# Mutating a minibinder against a Percomorphaceae Ig-like domain

The target is an Ig-like domain-containing protein from Percomorphaceae.

Target sequence: MASFSPLFPGLTAGDSISPDQDQLTGTEGKSVTMKCNYQTNYSHPWLYWYKQESDIQAPQFILWKGAKNSTRELIPDKQYESRTTDTSTELIIRELTLADTALYYCALETAQ

Starting minibinder: LAELYRKLEKKALKVVKLAKKMQKGYSKKLYKEAEKIIKKMEKLAKSSSAAQLPMMARASMFMQAKSPDQMLETAEAFADRFKELAEHAEKNQ

Folding the sequences together gives this model.
Amino acid sequence: MASFSPLFPGLTAGDSISPDQDQLTGTEGKSVTMKCNYQTNYSHPWLYWYKQESDIQAPQFILWKGAKNSTRELIPDKQYESRTTDTSTELIIRELTLADTALYYCALETAQ
Amino acid sequence: LAELYRKLEKKALKVVKLAKKMQKGYSKKLYKEAEKIIKKMEKLAKSSSAAQLPMMARASMFMQAKSPDQMLETAEAFADRFKELAEHAEKNQ
Repeated sequence: MASFSPLFPGLTAGDSISPDQDQLTGTEGKSVTMKCNYQTNYSHPWLYWYKQESDIQAPQFILWKGAKNSTRELIPDKQYESRTTDTSTELIIRELTLADTALYYCALETAQ
Repeated sequence: LAELYRKLEKKALKVVKLAKKMQKGYSKKLYKEAEKIIKKMEKLAKSSSAAQLPMMARASMFMQAKSPDQMLETAEAFADRFKELAEHAEKNQ
């Protein structure tokens, strides 16, 4: 059973990002989808997902995907997929294992 | 701010060049040279008050690169991003 907890970095005024759910569980061998909702006036936001396996380890990057006018993405590990809309980003983890149990973070990057 | 993004763009482009060389023939020397530049990028981002830059995630991304192909893809994406951010900052100044 894998558990997921999206977390938020600080953001500037007018920009926001928040998870749909505080915790998700999934079944080994199946997929799970995590979702964060965001708001920004920037035309080329990038939405990041990263994973933290323990309190004392630095978060590890999973992927980023552009939204709005940005169509770029970088998803090095094909176990992961992402979808973005003008107001949301999703992380899809395929073929779950116990090793996928972690804290997962979403982050919004705008032109600061 | 635009100057910070332009400096980061230049460093990312240097990593692109090194990654392309490693695609033609891997070398520990080339990898360590690229690693030095990535650490300089991290230090440069930390020296600004731009806490909103997700530089921890970016540093982790380079450290997770398992091949010259992944390093190249990462560096090209960041060079493009820093160029875009610099251009946006210049238009809004």

Every structure and binding outcome here is a computed prediction, and none has been measured.

## L1T + L85K

What happens when two binder leucines turn polar?

Prediction: Binding is about the same as for the parent, the best design so far. L1, at the N-terminus, has no regular target contact, while L85 in helix 4 rests against target A111. The variant cannot be placed reliably, so its contacts are unknown.

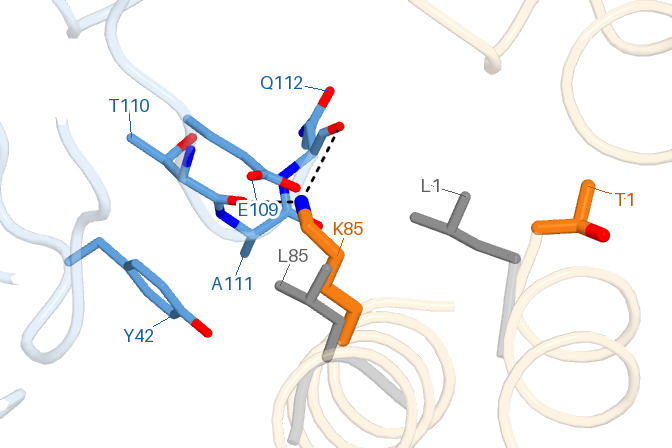
L1T + L85K near target Y42 and A111, with old side chains gray, new ones orange and target residues blue. Throughout, dashed lines are the polar contacts of just the one model drawn; the text follows the consensus of the predictions, so the two can differ.

## L53Y + F78T

How does the binder respond to gaining an aromatic in helix 3 and losing one in helix 4?

Prediction: Affinity is essentially unchanged. Binder L53 only grazes target E109, whereas Y53 reaches target L7. T78 gives up the phenylalanine's contact with target W46, which binder R58 now meets, and contacts with target L74 and W64 disappear. Gains and losses may offset each other.

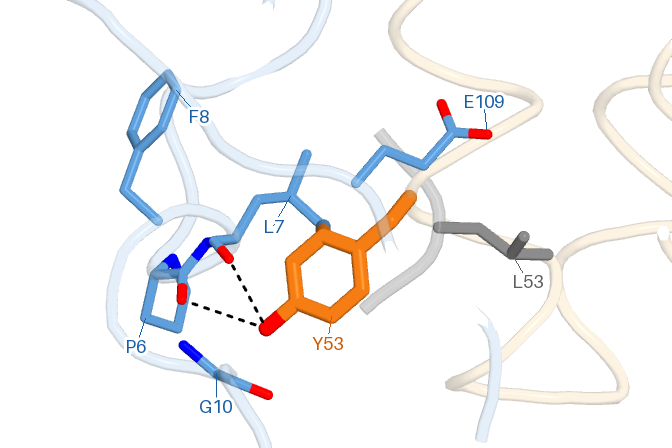
L53Y near target L7 and E109.

## M61F

Does a ring at this helix 3 position make a difference?

Prediction: Little changes in binding. Binder M61 touches target F61 and W64, and the stiffer phenylalanine keeps only the first of these.

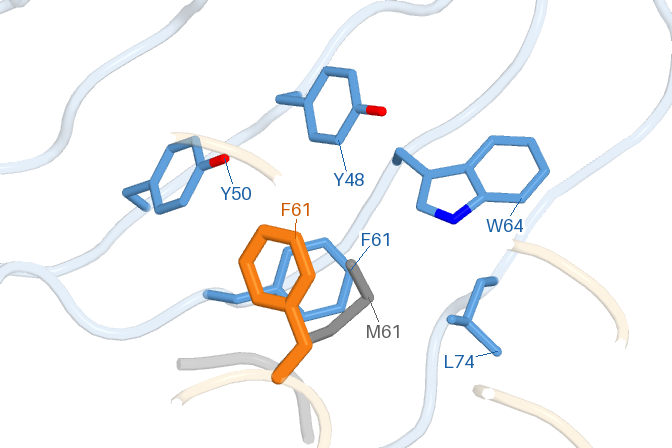
M61F with target F61, W64 and L74.

## R81V + E84L

What if two charged residues in helix 4 become hydrophobic?

Prediction: The pair is expected to reduce affinity. Binder R81 lies against target W46, hydrogen-bonds to the backbone of H44 and E109, and forms a salt bridge with E109. Binder E84 touches target H44. Valine cannot supply arginine's polar bonds, a plausible cause, but the variant's placement is uncertain and neither mutation is isolated.

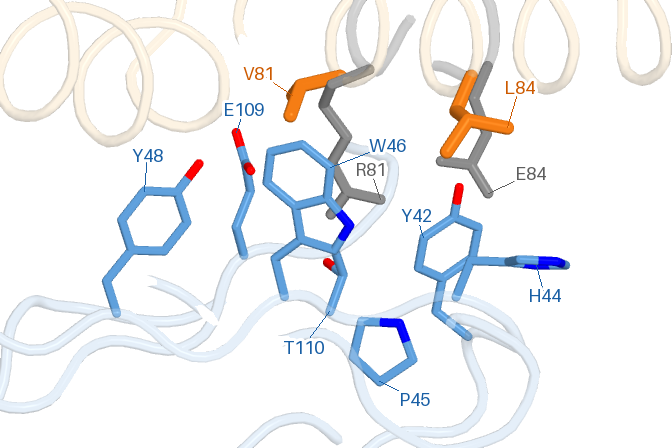
R81V + E84L laid onto the parent's pose, near target H44, W46 and E109.

## M56L + E84K

What about a leucine in helix 3 and a charge reversal in helix 4?

Prediction: Binding is weaker. Binder M56 skims target A58 and P59, and E84 sits against target H44. Lysine might suit that histidine less well, though without a dependable pose either mutation could be responsible.

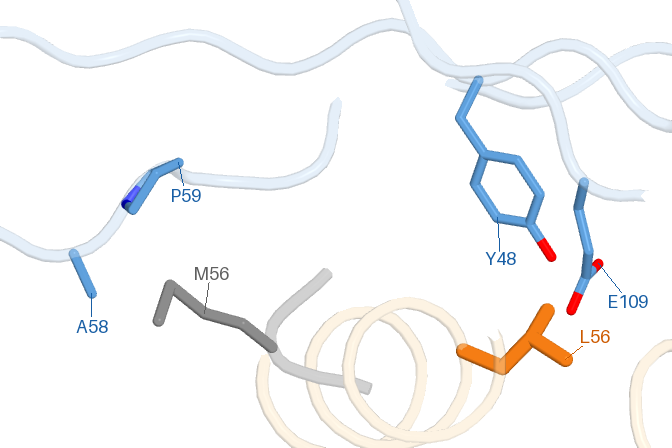
M56L laid onto the parent's pose, near target A58 and P59.

## S60A + E73F

Do nonpolar side chains at these helix 3 and helix 4 positions matter?

Prediction: Affinity holds about level. Binder S60 brushes target F61, and E73 brushes target L74. Neither replacement makes a lasting contact, so little seems to be gained or lost.

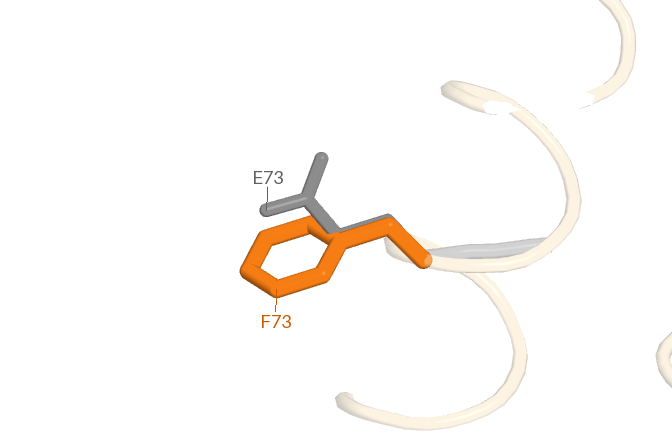
E73F, with the parent laid onto the variant's pose and no target residue close enough to draw.

## L1S + R81T

How do small hydroxyl side chains fare at these two sites?

Prediction: They are expected to reduce affinity, and the binder's position is unresolved. L1 has no stable contact to lose, making R81T the likelier cause. Threonine, like valine, lacks the charge and reach that tie binder R81 to target E109 and H44.

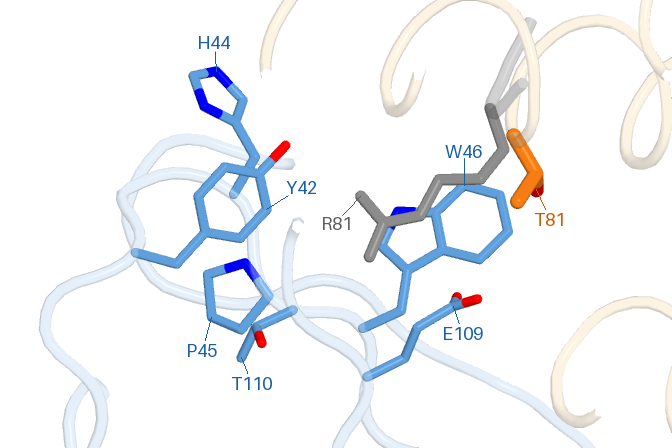
R81T laid onto the parent's pose, near target H44, W46 and E109.

## L1Y

What does a tyrosine do at the N-terminus?

Prediction: Binding stays comparable to the parent's. The binder shifts, and Y1 meets target Q112 where leucine had no partner. A contact between two chain ends may be too flexible to matter.

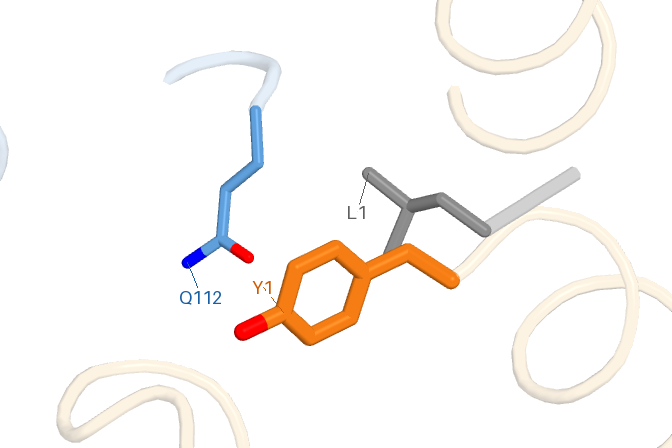
L1Y beside target Q112.

## H88Y

What follows when this helix 4 histidine becomes tyrosine?

Prediction: H88Y is expected to enhance affinity greatly, and the variant becomes the parent. Binder Y88 retains histidine's contacts with target Y42 and A111 and adds a hydrogen bond to the backbone of N41. Its longer, hydroxyl-tipped ring appears to suit these loops.

The binder also repositions. Its L1 meets target A111, Y5 hydrogen-bonds to the target T110 backbone, and L53 reaches target Y50, while helix 4 loses contacts with target W46, W64 and L74. The gain may therefore extend beyond one bond.

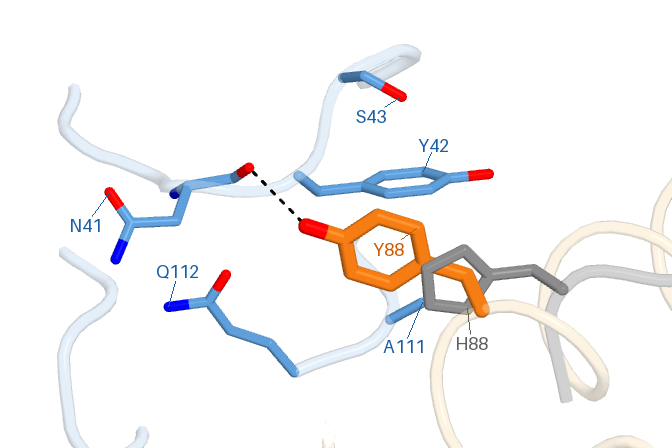
H88Y with target N41, Y42 and A111.

## Y5M + L53E

What if helix 1 takes a methionine and helix 3 a glutamate?

Prediction: Binding is much weaker, with no trustworthy pose. Methionine lacks the hydroxyl with which binder Y5 can bond to the target T110 backbone. Glutamate puts a charge where binder L53 nestles against target Y50 and A107, probably a costly place to bury one. Either could explain the drop.

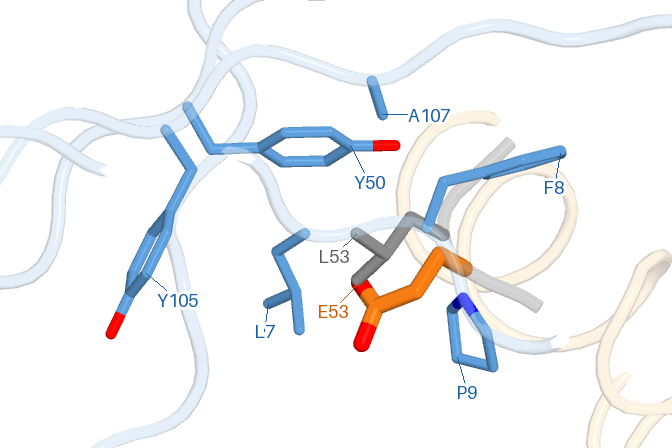
L53E near target Y50 and A107.

## M63E

What does a negative charge do at this helix 3 position?

Prediction: It is expected to reduce affinity sharply. Neither side chain engages the target, so local contacts do not explain the result. The binder does move, regaining helix 4 contacts with target W64 and R72 but losing those of L1 and Y5 with the target's C-terminal loop.

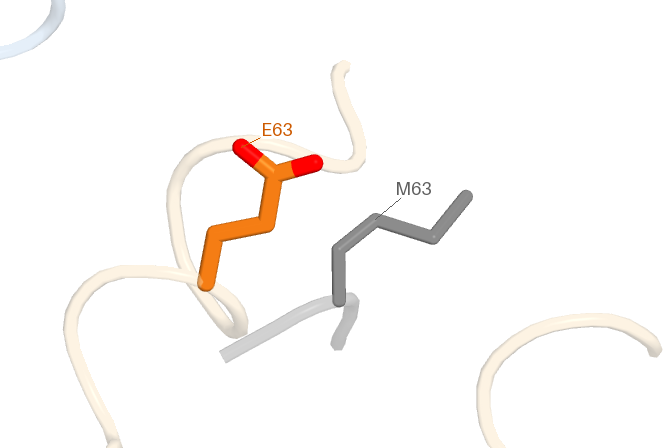
M63E, with no target residue close enough to draw.

## E9Q + M61L

How does removing a helix 1 charge combine with a leucine in helix 3?

Prediction: Binding is stronger, and both mutations carry forward. Binder position 9 stays clear of the target. Binder M61 touches target L74 in the parent, and L61 adds target F61, although binder L85 loses target A111. Leucine may fit this hydrophobic patch more snugly, but E9Q could also contribute.

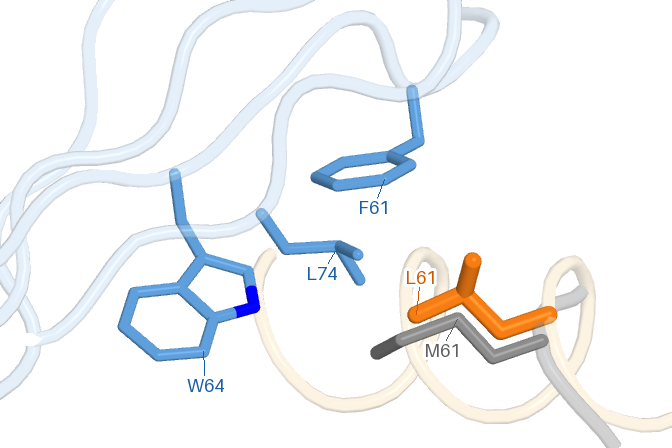
M61L with target F61, W64 and L74.

## M63E + Q70L

What happens when M63E is paired with a leucine in helix 4?

Prediction: Binding is far weaker than the parent's. Neither position has a consistent target contact before or after. The binder moves and again loses its L1 and Y5 contacts, an echo of M63E alone that points to the glutamate.

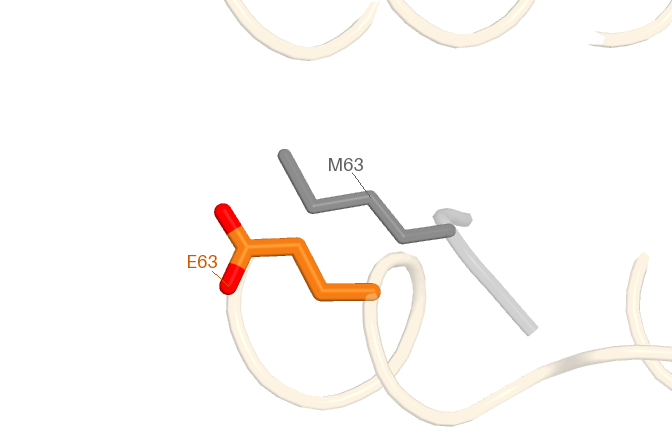
M63E in the double variant, with no target residue close enough to draw.

## R58M + Q70L

And if Q70L instead accompanies a methionine in helix 3?

Prediction: This combination is expected to enhance affinity, and it becomes the parent. Binder R58 hydrogen-bonds to target Y48 and forms a salt bridge with E109, while M58 has no persistent partner. Binder L70 gains a nonpolar contact with target P76 that glutamine lacks.

The binder resettles, its L53 now lying against target Y48, F61 and E109, while its L1–A111, Y5–T110 and L53–Y50 links to the target go. The new packing may outweigh the lost polar bonds, but neither mutation is tested alone.

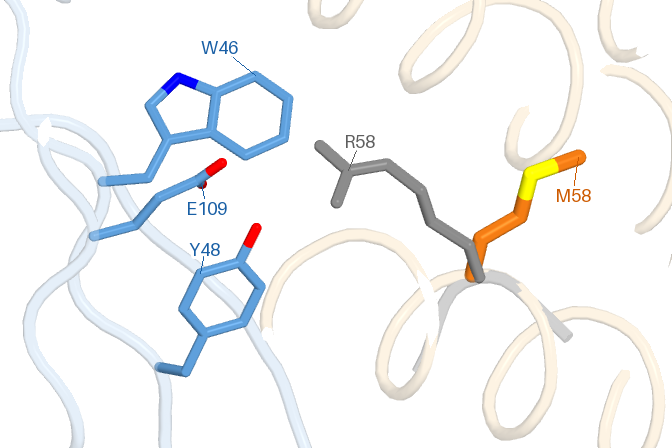
R58M near target W46, Y48 and E109.

## L70F + D80E

What comes of enlarging two helix 4 side chains?

Prediction: Binding is weaker. Binder F70 keeps target P76 and adds L74, and E80 preserves aspartate's salt bridge with target R72. These contacts offer no explanation for the decline.

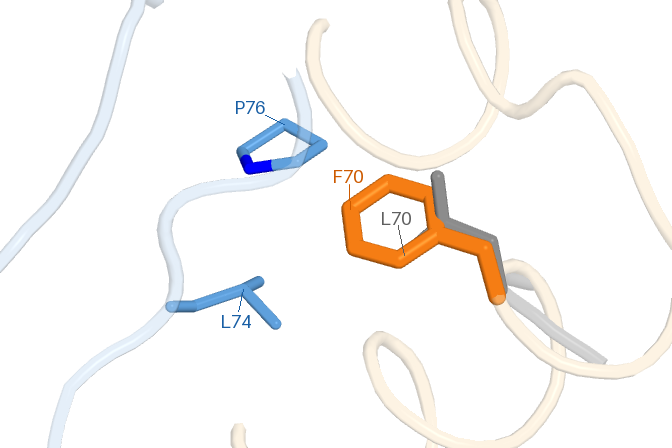
L70F with target L74 and P76.

## D80E

What does the longer acid do by itself?

Prediction: Affinity is little affected, and the parent stays. Binder E80 makes only glancing contact with target R72, in place of the D80 salt bridge. This suggests that the preceding loss comes from L70F or from the combination.

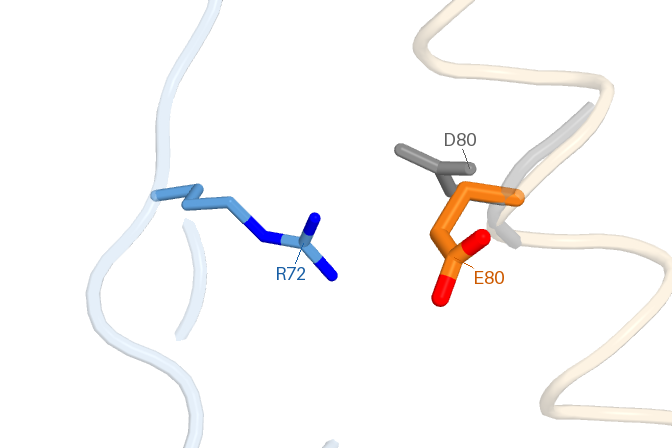
D80E beside target R72.

## The resulting design

The best design carries E9Q + R58M + M61L + Q70L + H88Y. It has a confidently modelled interface, and its predicted binding is much stronger than the starting design's.

Final sequence: LAELYRKLQKKALKVVKLAKKMQKGYSKKLYKEAEKIIKKMEKLAKSSSAAQLPMMAMASLFMQAKSPDLMLETAEAFADRFKELAEYAEKNQ

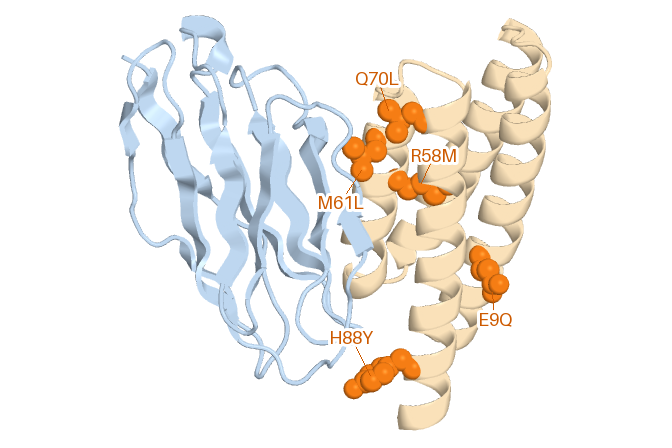
The final complex, with the target pale blue, the binder pale orange and mutated side chains as orange spheres.

## What this target wants

The predictions favor hydrophobic side chains against the target's strands. Binder L53, A57 and L61 cover target Y48 and F61, F78 meets target W46, Y48 and W64, and L70 rests on target P76. Leucine is favored at 61 and 70, though both arrive with other mutations, and phenylalanine shows no benefit at either.

Against the target's loops, tyrosine at binder position 88 is the clearest single gain. It lies against target Y42 and A111, although its N41 hydrogen bond is not among the final contacts.

The models also favor keeping binder R81, which links target H44, W46 and E109, and E84 beside target H44, with the caveat that neither is mutated alone. Binder S60 and Q64 hydrogen-bond to the target F61 backbone. The salt bridges from binder positions 58 and 80 appear dispensable.

The predictions argue against glutamate at 63, even without a direct contact, and more tentatively against glutamate at 53, methionine at 5 and short, uncharged side chains at 81.